# Designing a minibinder against an importin N-terminal domain-containing protein

The target is an importin N-terminal domain-containing protein from Bilateria.

Target sequence, possibly a single domain: MCAAWYMVHKIIGFAPSLLQVVMTASLDMPVRQAGAIYLKNLVVQFWQEKEPPPQTQPQPQPLPFHIHEQDRAMVRDALVDAMVHAPELIRVQLSSCLGCVLKYDFPGRWTGAVDKVSIYLQSPESAGWAGALLALYTLVKNYE

Starting minibinder: MSEKKLKKIRKKMLKLFPEFIKFLKALEKLMKKGGNSDEKKKIRREFRDKIHHRFYKAIIEVV

Modelled complex:
């Protein structure tokens, strides 16, 4: 296994690109599900902002990685829409992502999440209700 | 899940939304003021005590 594999998740745009794969209905379900699982694991591992370790040993300690704010903003902007439109198997993985994102970013960094859930629940389009309800459950569970 | 069950749960959740929005606005106001962690914990506890059980009980059929 080459070192390039360990660096792919650090590329700016990677997390939003995974979410784009997940949202692409023309891709085969196993591909979309693999993307959703990868995105969930990436978010669980690297969403939290991390401070550099104390400078007790200047080198060669590896720097901690977390997902860049530009990518975090793009993921936040799309995540509720993705849950609403996703099939059930994918939606389960996205709810784990949402729970993690809410833990660190809601409401201080993500002021529109509840409004978006509300819009989908108030819509007469019943196809989006299951996803919107799961998003709402995830929001409520965040405060248990 | 059946469409009838989904419609019932949606109706219950829409009734609870005003209280949830009230909580969110209180928390946003606190975040803008620069509230400390104790103030944030108090608001989270108030939400949990007042709203979480009602939301959770109504929505467990979805999960």
């Amino acid at each position: 296994m080459c070192a390039a594999w360990y660096m792919v998740h650090k590329i700016i745009g990677f997390a939003p690109s995974l979410l784009q794969v997940v949202m692409t209905a023309s891709l085969d379900m196993p591909v979309r599900q693999a993307g959703a699982i990868y995105l969930k694991n990436l978010v669980v591992q690297f969403w939290q902002e991390k401070e550099p370790p104390p400078q007790t040993q200047p080198q060669p300690q590896p720097l901690p990685f977390h997902i860049h704010e530009q990518d975090r903003a793009m993921v936040r902007d799309a995540l509720v829409d993705a849950m609403v439109h996703a099939p059930e198997l994918i939606r389960v993985q996205l709810s784990s992502c949402l729970g993690c994102v809410l833990k660190y970013d809601f409401p201080g960094r993500w002021t529109g999440a509840v409004d978006k859930v509300s819009i989908y629940l108030q819509s007469p389009e019943s196809a989006g209700w299951a996803g919107a309800l799961l998003a709402l459950y995830t929001l409520v569970k965040n405060y248990e | 899940m059946s469409e009838k069950k989904l419609k019932k749960i949606r109706k219950k959740m829409l009734k609870l939304f005003p209280e949830f929005i009230k909580f969110l606005k209180a928390l946003e106001k606190l975040m803008k003021k620069g509230g400390n962690s104790d103030e944030k914990k108090k608001i989270r506890r108030e939400f949990r005590d007042k709203i979480h059980h009602r939301f959770y009980k109504a929505i467990i059929e979805v999960v």

Nothing here is measured in a lab: every structure and outcome is a computational prediction.

Round 1. I9F leaves predicted binding to the target about the same. It swaps a branched side chain on the binder's first helix for a larger aromatic one. Neither version can be placed reliably on the target, so there are no contacts to compare. The starting design remains the current lead.

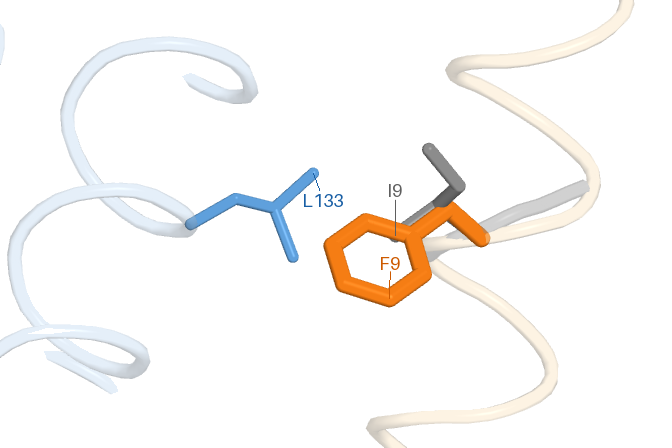
I9F with target Leu133, showing the old side chain in gray, the new one in orange and the target residue in blue. These views use one predicted model apiece and draw its polar contacts as dashes; the discussion ignores those that don't recur across predictions.

Round 2. Bottom line on R10Y: poorer predicted binding. The first helix gives up a flexible, positively charged arginine for a neutral aromatic ring. With the binder's placement still uncertain, contacts cannot explain the drop, and Arg10 stays.

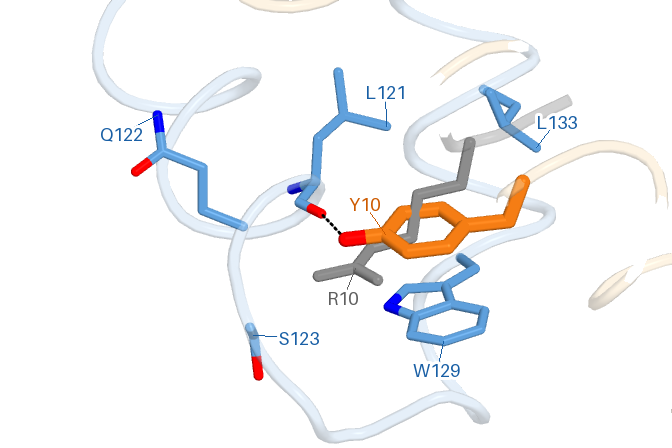
R10Y with target Leu121, Gln122, Ser123, Trp129 and Leu133.

Round 3. The L24V variant is expected to gain a great deal of affinity. The binder now adopts a well-defined position, with Val24 on its first helix resting against target Phe106 and Val114. Valine is hydrophobic like leucine but shorter, which may let the helix settle closer to this nonpolar patch. This variant becomes the current lead.

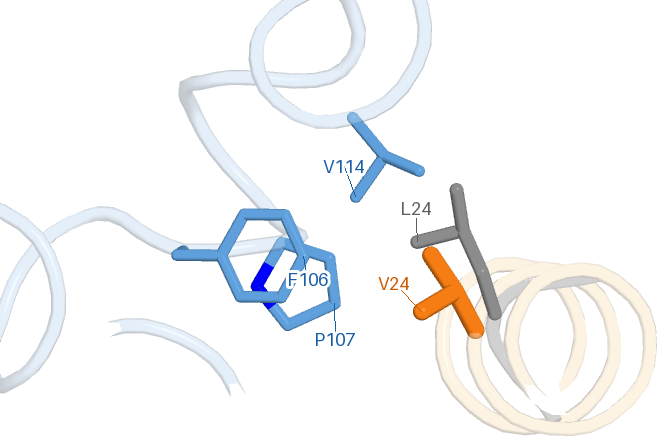
L24V with target Phe106, Pro107 and Val114.

Round 4. In the computational screen, F17L is predicted to strengthen binding. Midway along the first helix, Phe17 touches target Val114, Ser118, Leu121 and Leu136, whereas leucine keeps only Ser118. The lost contacts do not explain a gain, though removing the rigid ring may let neighboring side chains fit better. The change is kept.

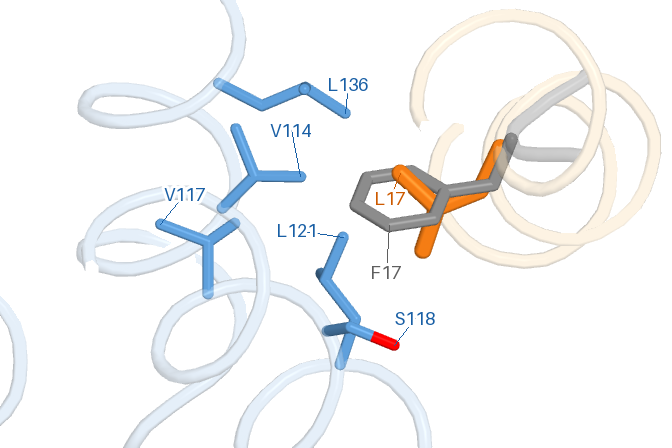
F17L with target Val114, Val117, Ser118, Leu121 and Leu136.

Round 5. R10E with L27F greatly weakens predicted binding. In the current lead, Arg10 hydrogen-bonds to the backbone of target Leu121, Gln122 and Ser123 and lies against Leu121 and Trp129. Farther along the first helix, Leu27 meets target Pro107 and Tyr143. The variant has no reliable placement. Glutamate cannot donate arginine's hydrogen bonds, making it a plausible culprit, but the two effects are not separated here. Both changes are discarded.

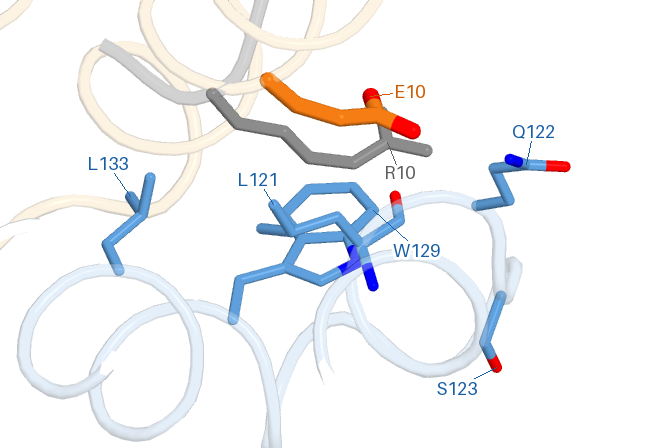
R10E with target Leu121, Gln122, Ser123, Trp129 and Leu133.

Round 6. Bottom line on M13A, E19L and F55L: improved predicted binding. On the first helix, Met13 lies against target Leu133 and Leu136, while alanine only grazes those two and Leu121. Binder position 19 makes no lasting contact either way. On the second helix, Leu55 keeps phenylalanine's contact with target Val140 but loses Leu136, and binder His52 gains a hydrogen bond to the backbone of target Val140. Smaller side chains may allow a closer approach, though no single change can take the credit. All three carry forward.

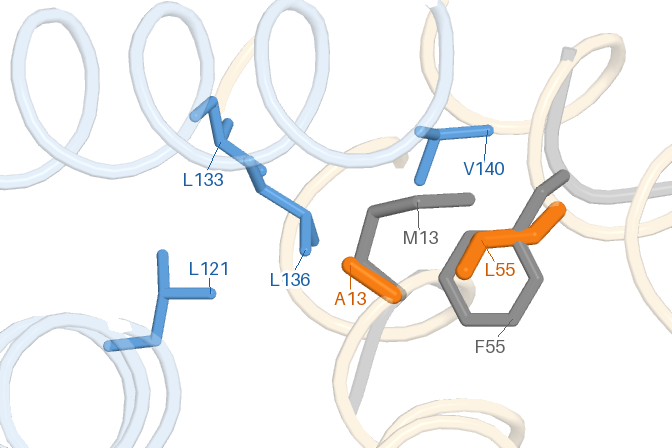
M13A and F55L with target Leu121, Leu133, Leu136 and Val140.

Round 7. The M31L variant is expected to keep roughly the affinity of the current lead. Near the end of the first helix, this position shifts its contact from target Gly108 to the adjacent Pro107, while binder Arg10 picks up packing against target Leu121. The two similarly sized hydrophobic residues seem to suit the target loop equally well. Met31 stays.

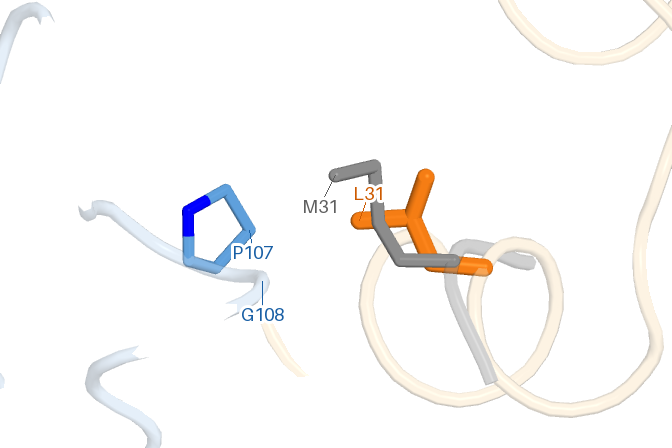
M31L with target Pro107 and Gly108.

Round 8. Together, Y56F, A58L and I59L are predicted to strengthen binding. All sit on the second helix. Without its hydroxyl, residue 56 stays against target Tyr137 and trades Val140 for Lys141. Binder residue 59 keeps target Leu136 and Tyr137 and trades Val140 for Leu133. Position 58 has no consistent contact before or after, and binder Arg10 again picks up target Leu121. The set may fit this largely hydrophobic face of the target helix better, and it joins the current lead.

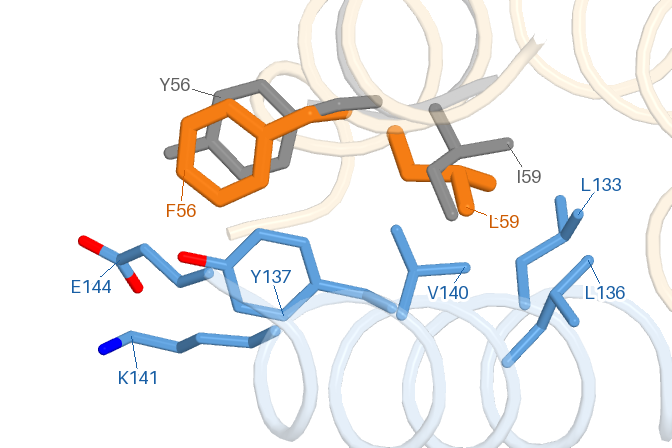
I59L and Y56F with target Leu133, Leu136, Tyr137, Val140, Lys141 and Glu144.

Round 9. E28L with H52A strengthens modelled binding. On the first helix, Leu28 meets target Pro107 and Thr111 just as glutamate does, but without holding a charge against their nonpolar surfaces. On the second, His52 hydrogen-bonds to the backbone of target Val140 and touches Val140 and Glu144, whereas alanine merely brushes Val140 and Tyr143. Binder Arg48 and Phe56 now reach target Glu144, while binder Leu27 loses target Tyr143 and binder Met31 leaves the target loop. Better-matched surfaces may outweigh the lost hydrogen bond, though either change could be responsible. Both are kept.

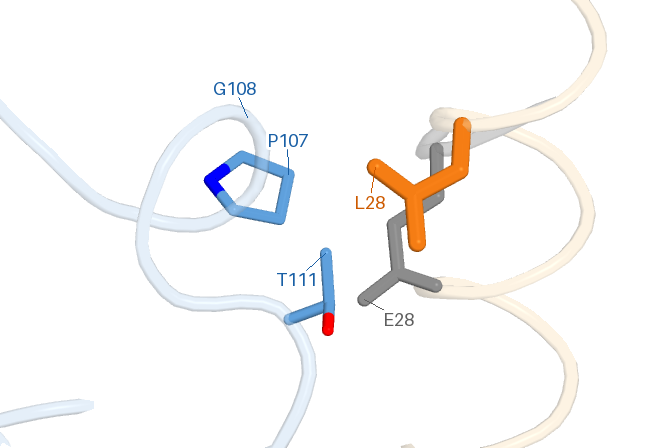
E28L with target Pro107, Gly108 and Thr111.

Round 10. Bottom line on L28F with V63P: poorer predicted binding. Binder Phe28 adds target Gly108 to Pro107 and Thr111, and binder Leu27 and Met31 recover the contacts they just lost. At the binder's tip, Val63 rests on target Tyr137, while proline only skims Glu88 and Leu134. Losing that tyrosine contact or crowding the loop with a ring could each be costly. The current lead stands.

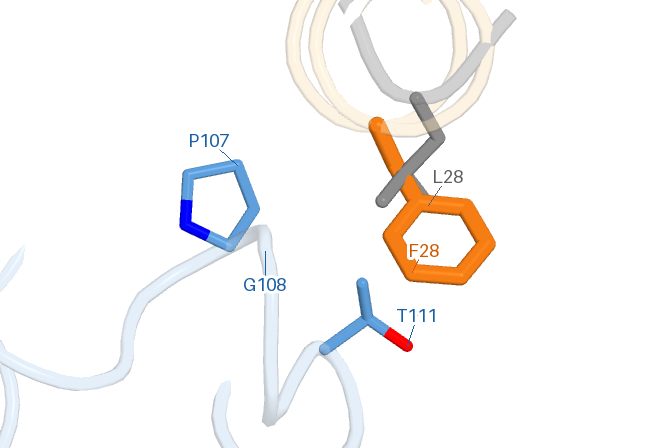
L28F with target Pro107, Gly108 and Thr111.

Round 11. The variant with R10E, L28M and R48Q is expected to lose affinity. Binder Glu10 still lies against target Leu121 and Trp129, but the backbone hydrogen bonds disappear. Binder Met28 adds target Gly108. On the second helix, Gln48 hydrogen-bonds to the backbone of target Tyr143 and Glu144, where arginine only packs. Binder Leu6 and Val62 also lose target Ala130 and Leu134, respectively. The new contacts apparently cannot offset the losses, and none of the changes is kept.

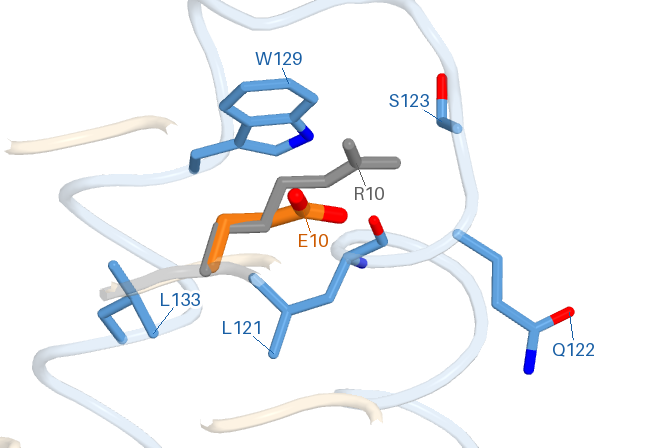
R10E with target Leu121, Gln122, Ser123, Trp129 and Leu133.

Round 12. In the screen, L27F with I51V is predicted to strengthen binding. Binder Phe27 touches target Pro107 as leucine does, and position 51 on the second helix makes no stable target contact in either form. Binder Leu55 gains target Leu136, while binder Phe23 and Val62 lose target Tyr143 and Leu134, respectively. These shifts do not clearly explain the gain. Both changes carry forward, and the tolerance for Phe27 here points toward R10E as the problem in round 5.

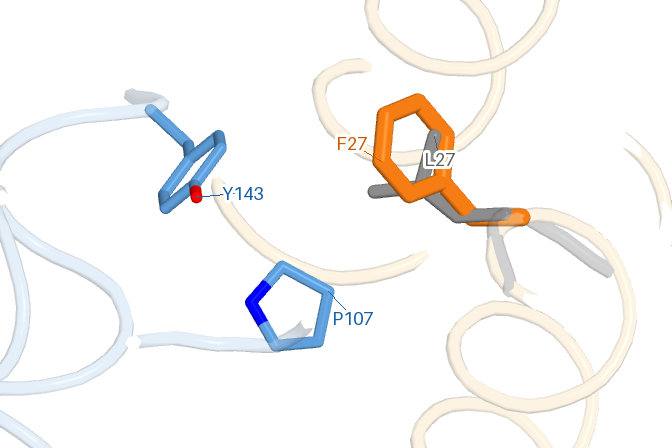
L27F with target Pro107 and Tyr143.

Round 13. R10D with F47L sharply weakens predicted binding, and the binder no longer has a dependable position on the target. Aspartate is short and negative, a poor substitute for binder Arg10 as a partner for the target backbone. On the second helix, leucine removes the ring that Phe47 sets against target Tyr143. Either loss could matter, and both changes are dropped.

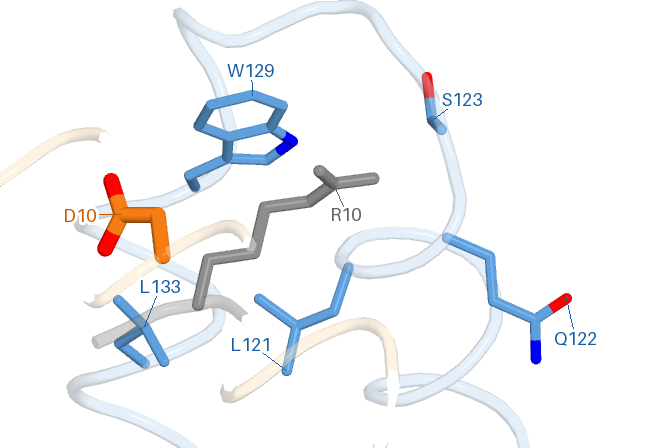
R10D, overlaid on the earlier design's pose, with target Leu121, Gln122, Ser123, Trp129 and Leu133.

Round 14. Bottom line on L28Y with L59M: much poorer predicted binding. Binder Tyr28 keeps target Thr111 but loses Pro107, while binder Met59 retains target Leu133, Leu136 and Tyr137. Binder Phe56 gains target Val140, but binder Arg48 and Leu55 lose target Glu144 and Leu136, respectively. A bulky ring at the loop or a more flexible chain at 59 may disturb the fit, though the contacts hardly account for so large a drop. The current lead is unchanged.

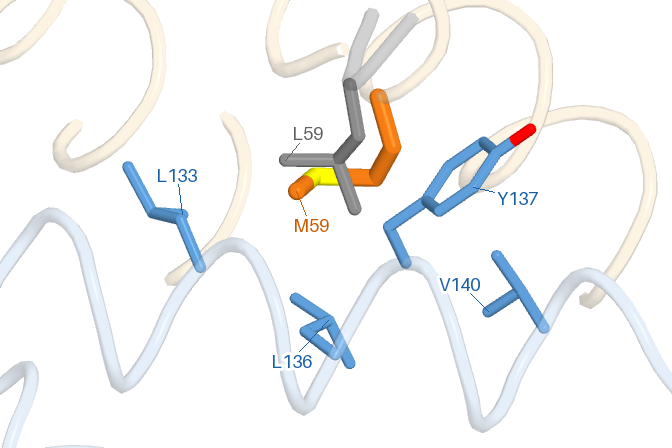
L59M with target Leu133, Leu136, Tyr137 and Val140.

Round 15. The variant with L14W and F20A is expected to lose a great deal of affinity, and it cannot be placed with any certainty. In the current lead's first helix, Leu14 meets target Leu121 and Gln122, and Phe20 nestles among target Phe106, Val114, Leu136, Leu139 and Val140. Alanine would probably leave that hydrophobic pocket unfilled, while tryptophan may be too large for position 14. Neither change is kept.

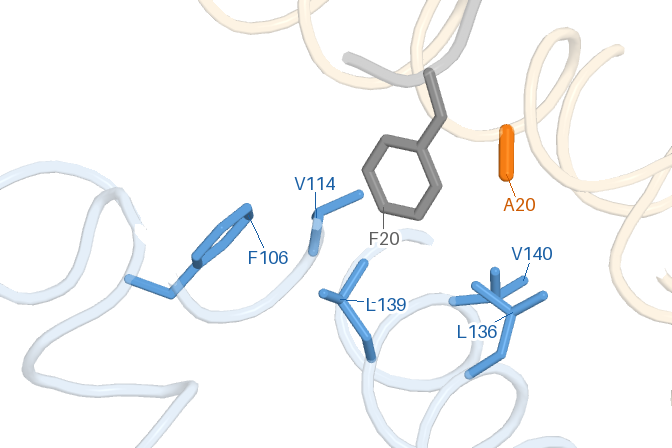
F20A with target Phe106, Val114, Leu136, Leu139 and Val140.

Round 16. R10I with L55F is predicted to weaken binding severely. Binder Ile10 touches target Leu121, Trp129 and Leu133, but its side chain cannot hydrogen-bond. Binder Phe55 contacts target Leu136 and Val140, as leucine does. Binder Glu3 gains a hydrogen bond to target Ser126 and packing there and on Trp129, yet binder Leu17, Ala52 and Leu59 lose target Leu136, Tyr143 and Leu133, respectively. Hydrophobic contact seems not to replace arginine's bonds, although the larger residue at 55 may share the blame. Both changes are discarded.

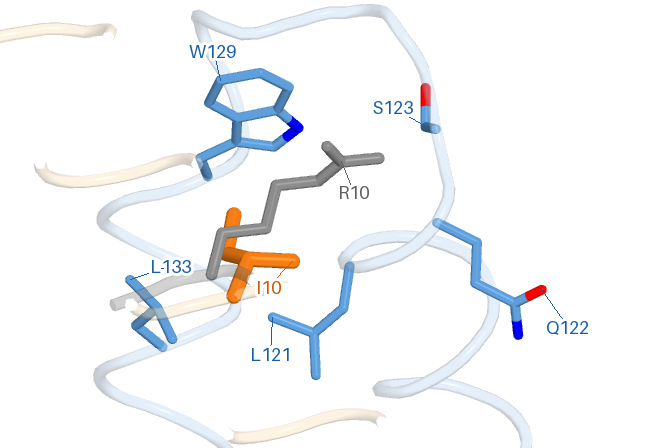
R10I with target Leu121, Gln122, Ser123, Trp129 and Leu133.

The best design overall comes from round 12 and carries M13A, F17L, E19L, L24V, L27F, E28L, I51V, H52A, F55L, Y56F, A58L and I59L. Its interface is modelled with confidence, and its predicted binding is far better than the starting design's.

Final sequence: MSEKKLKKIRKKALKLLPLFIKFVKAFLKLMKKGGNSDEKKKIRREFRDKVAHRLFKLLIEVV

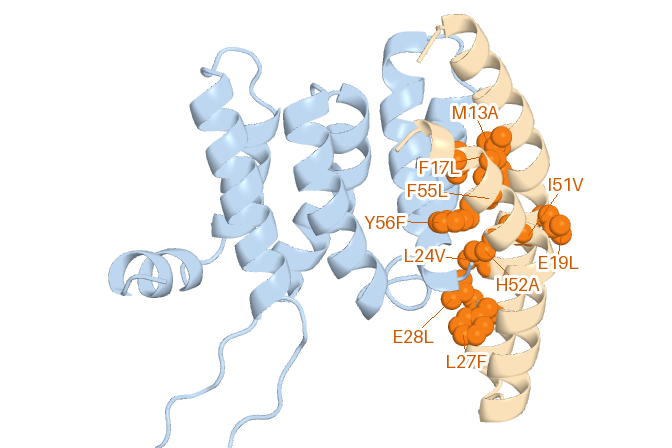
The whole final complex, with the target in pale blue, the binder in pale orange and side chains that differ from the start as orange spheres.

For this target, the predictions favor a mostly hydrophobic face spread over two helices, with a polar anchor near one end. That anchor is binder Arg10, which hydrogen-bonds to the target backbone from Leu121 to Ser123 while lying against Trp129. At the center, binder Phe20 fills the pocket lined by target Phe106, Val114, Leu136, Leu139 and Val140, although its contribution is never tested alone.

Around that ring, the predictions favor modest aliphatic side chains, most clearly binder Val24 and Leu17, each supported by a single change. Grouped changes support alanine at 13 and 52, Phe27 and Leu28 against target Pro107, and binder Leu55, Phe56 and Leu59 along the target helix from Leu133 to Lys141. Binder Phe47 and Arg48 complete the surface at target Tyr143.

The main thing to avoid is replacing binder Arg10, since every variant with an acidic, aromatic or aliphatic residue there is predicted to bind less well. With less certainty, because the changes come in groups, the predictions also disfavor shrinking binder Phe20 or Phe47, putting aromatic rings at 14, 28 or 55, and using methionine at 59 or proline at 63. Extra contacts alone are a poor guide, as several predicted gains come with smaller side chains that touch less of the target.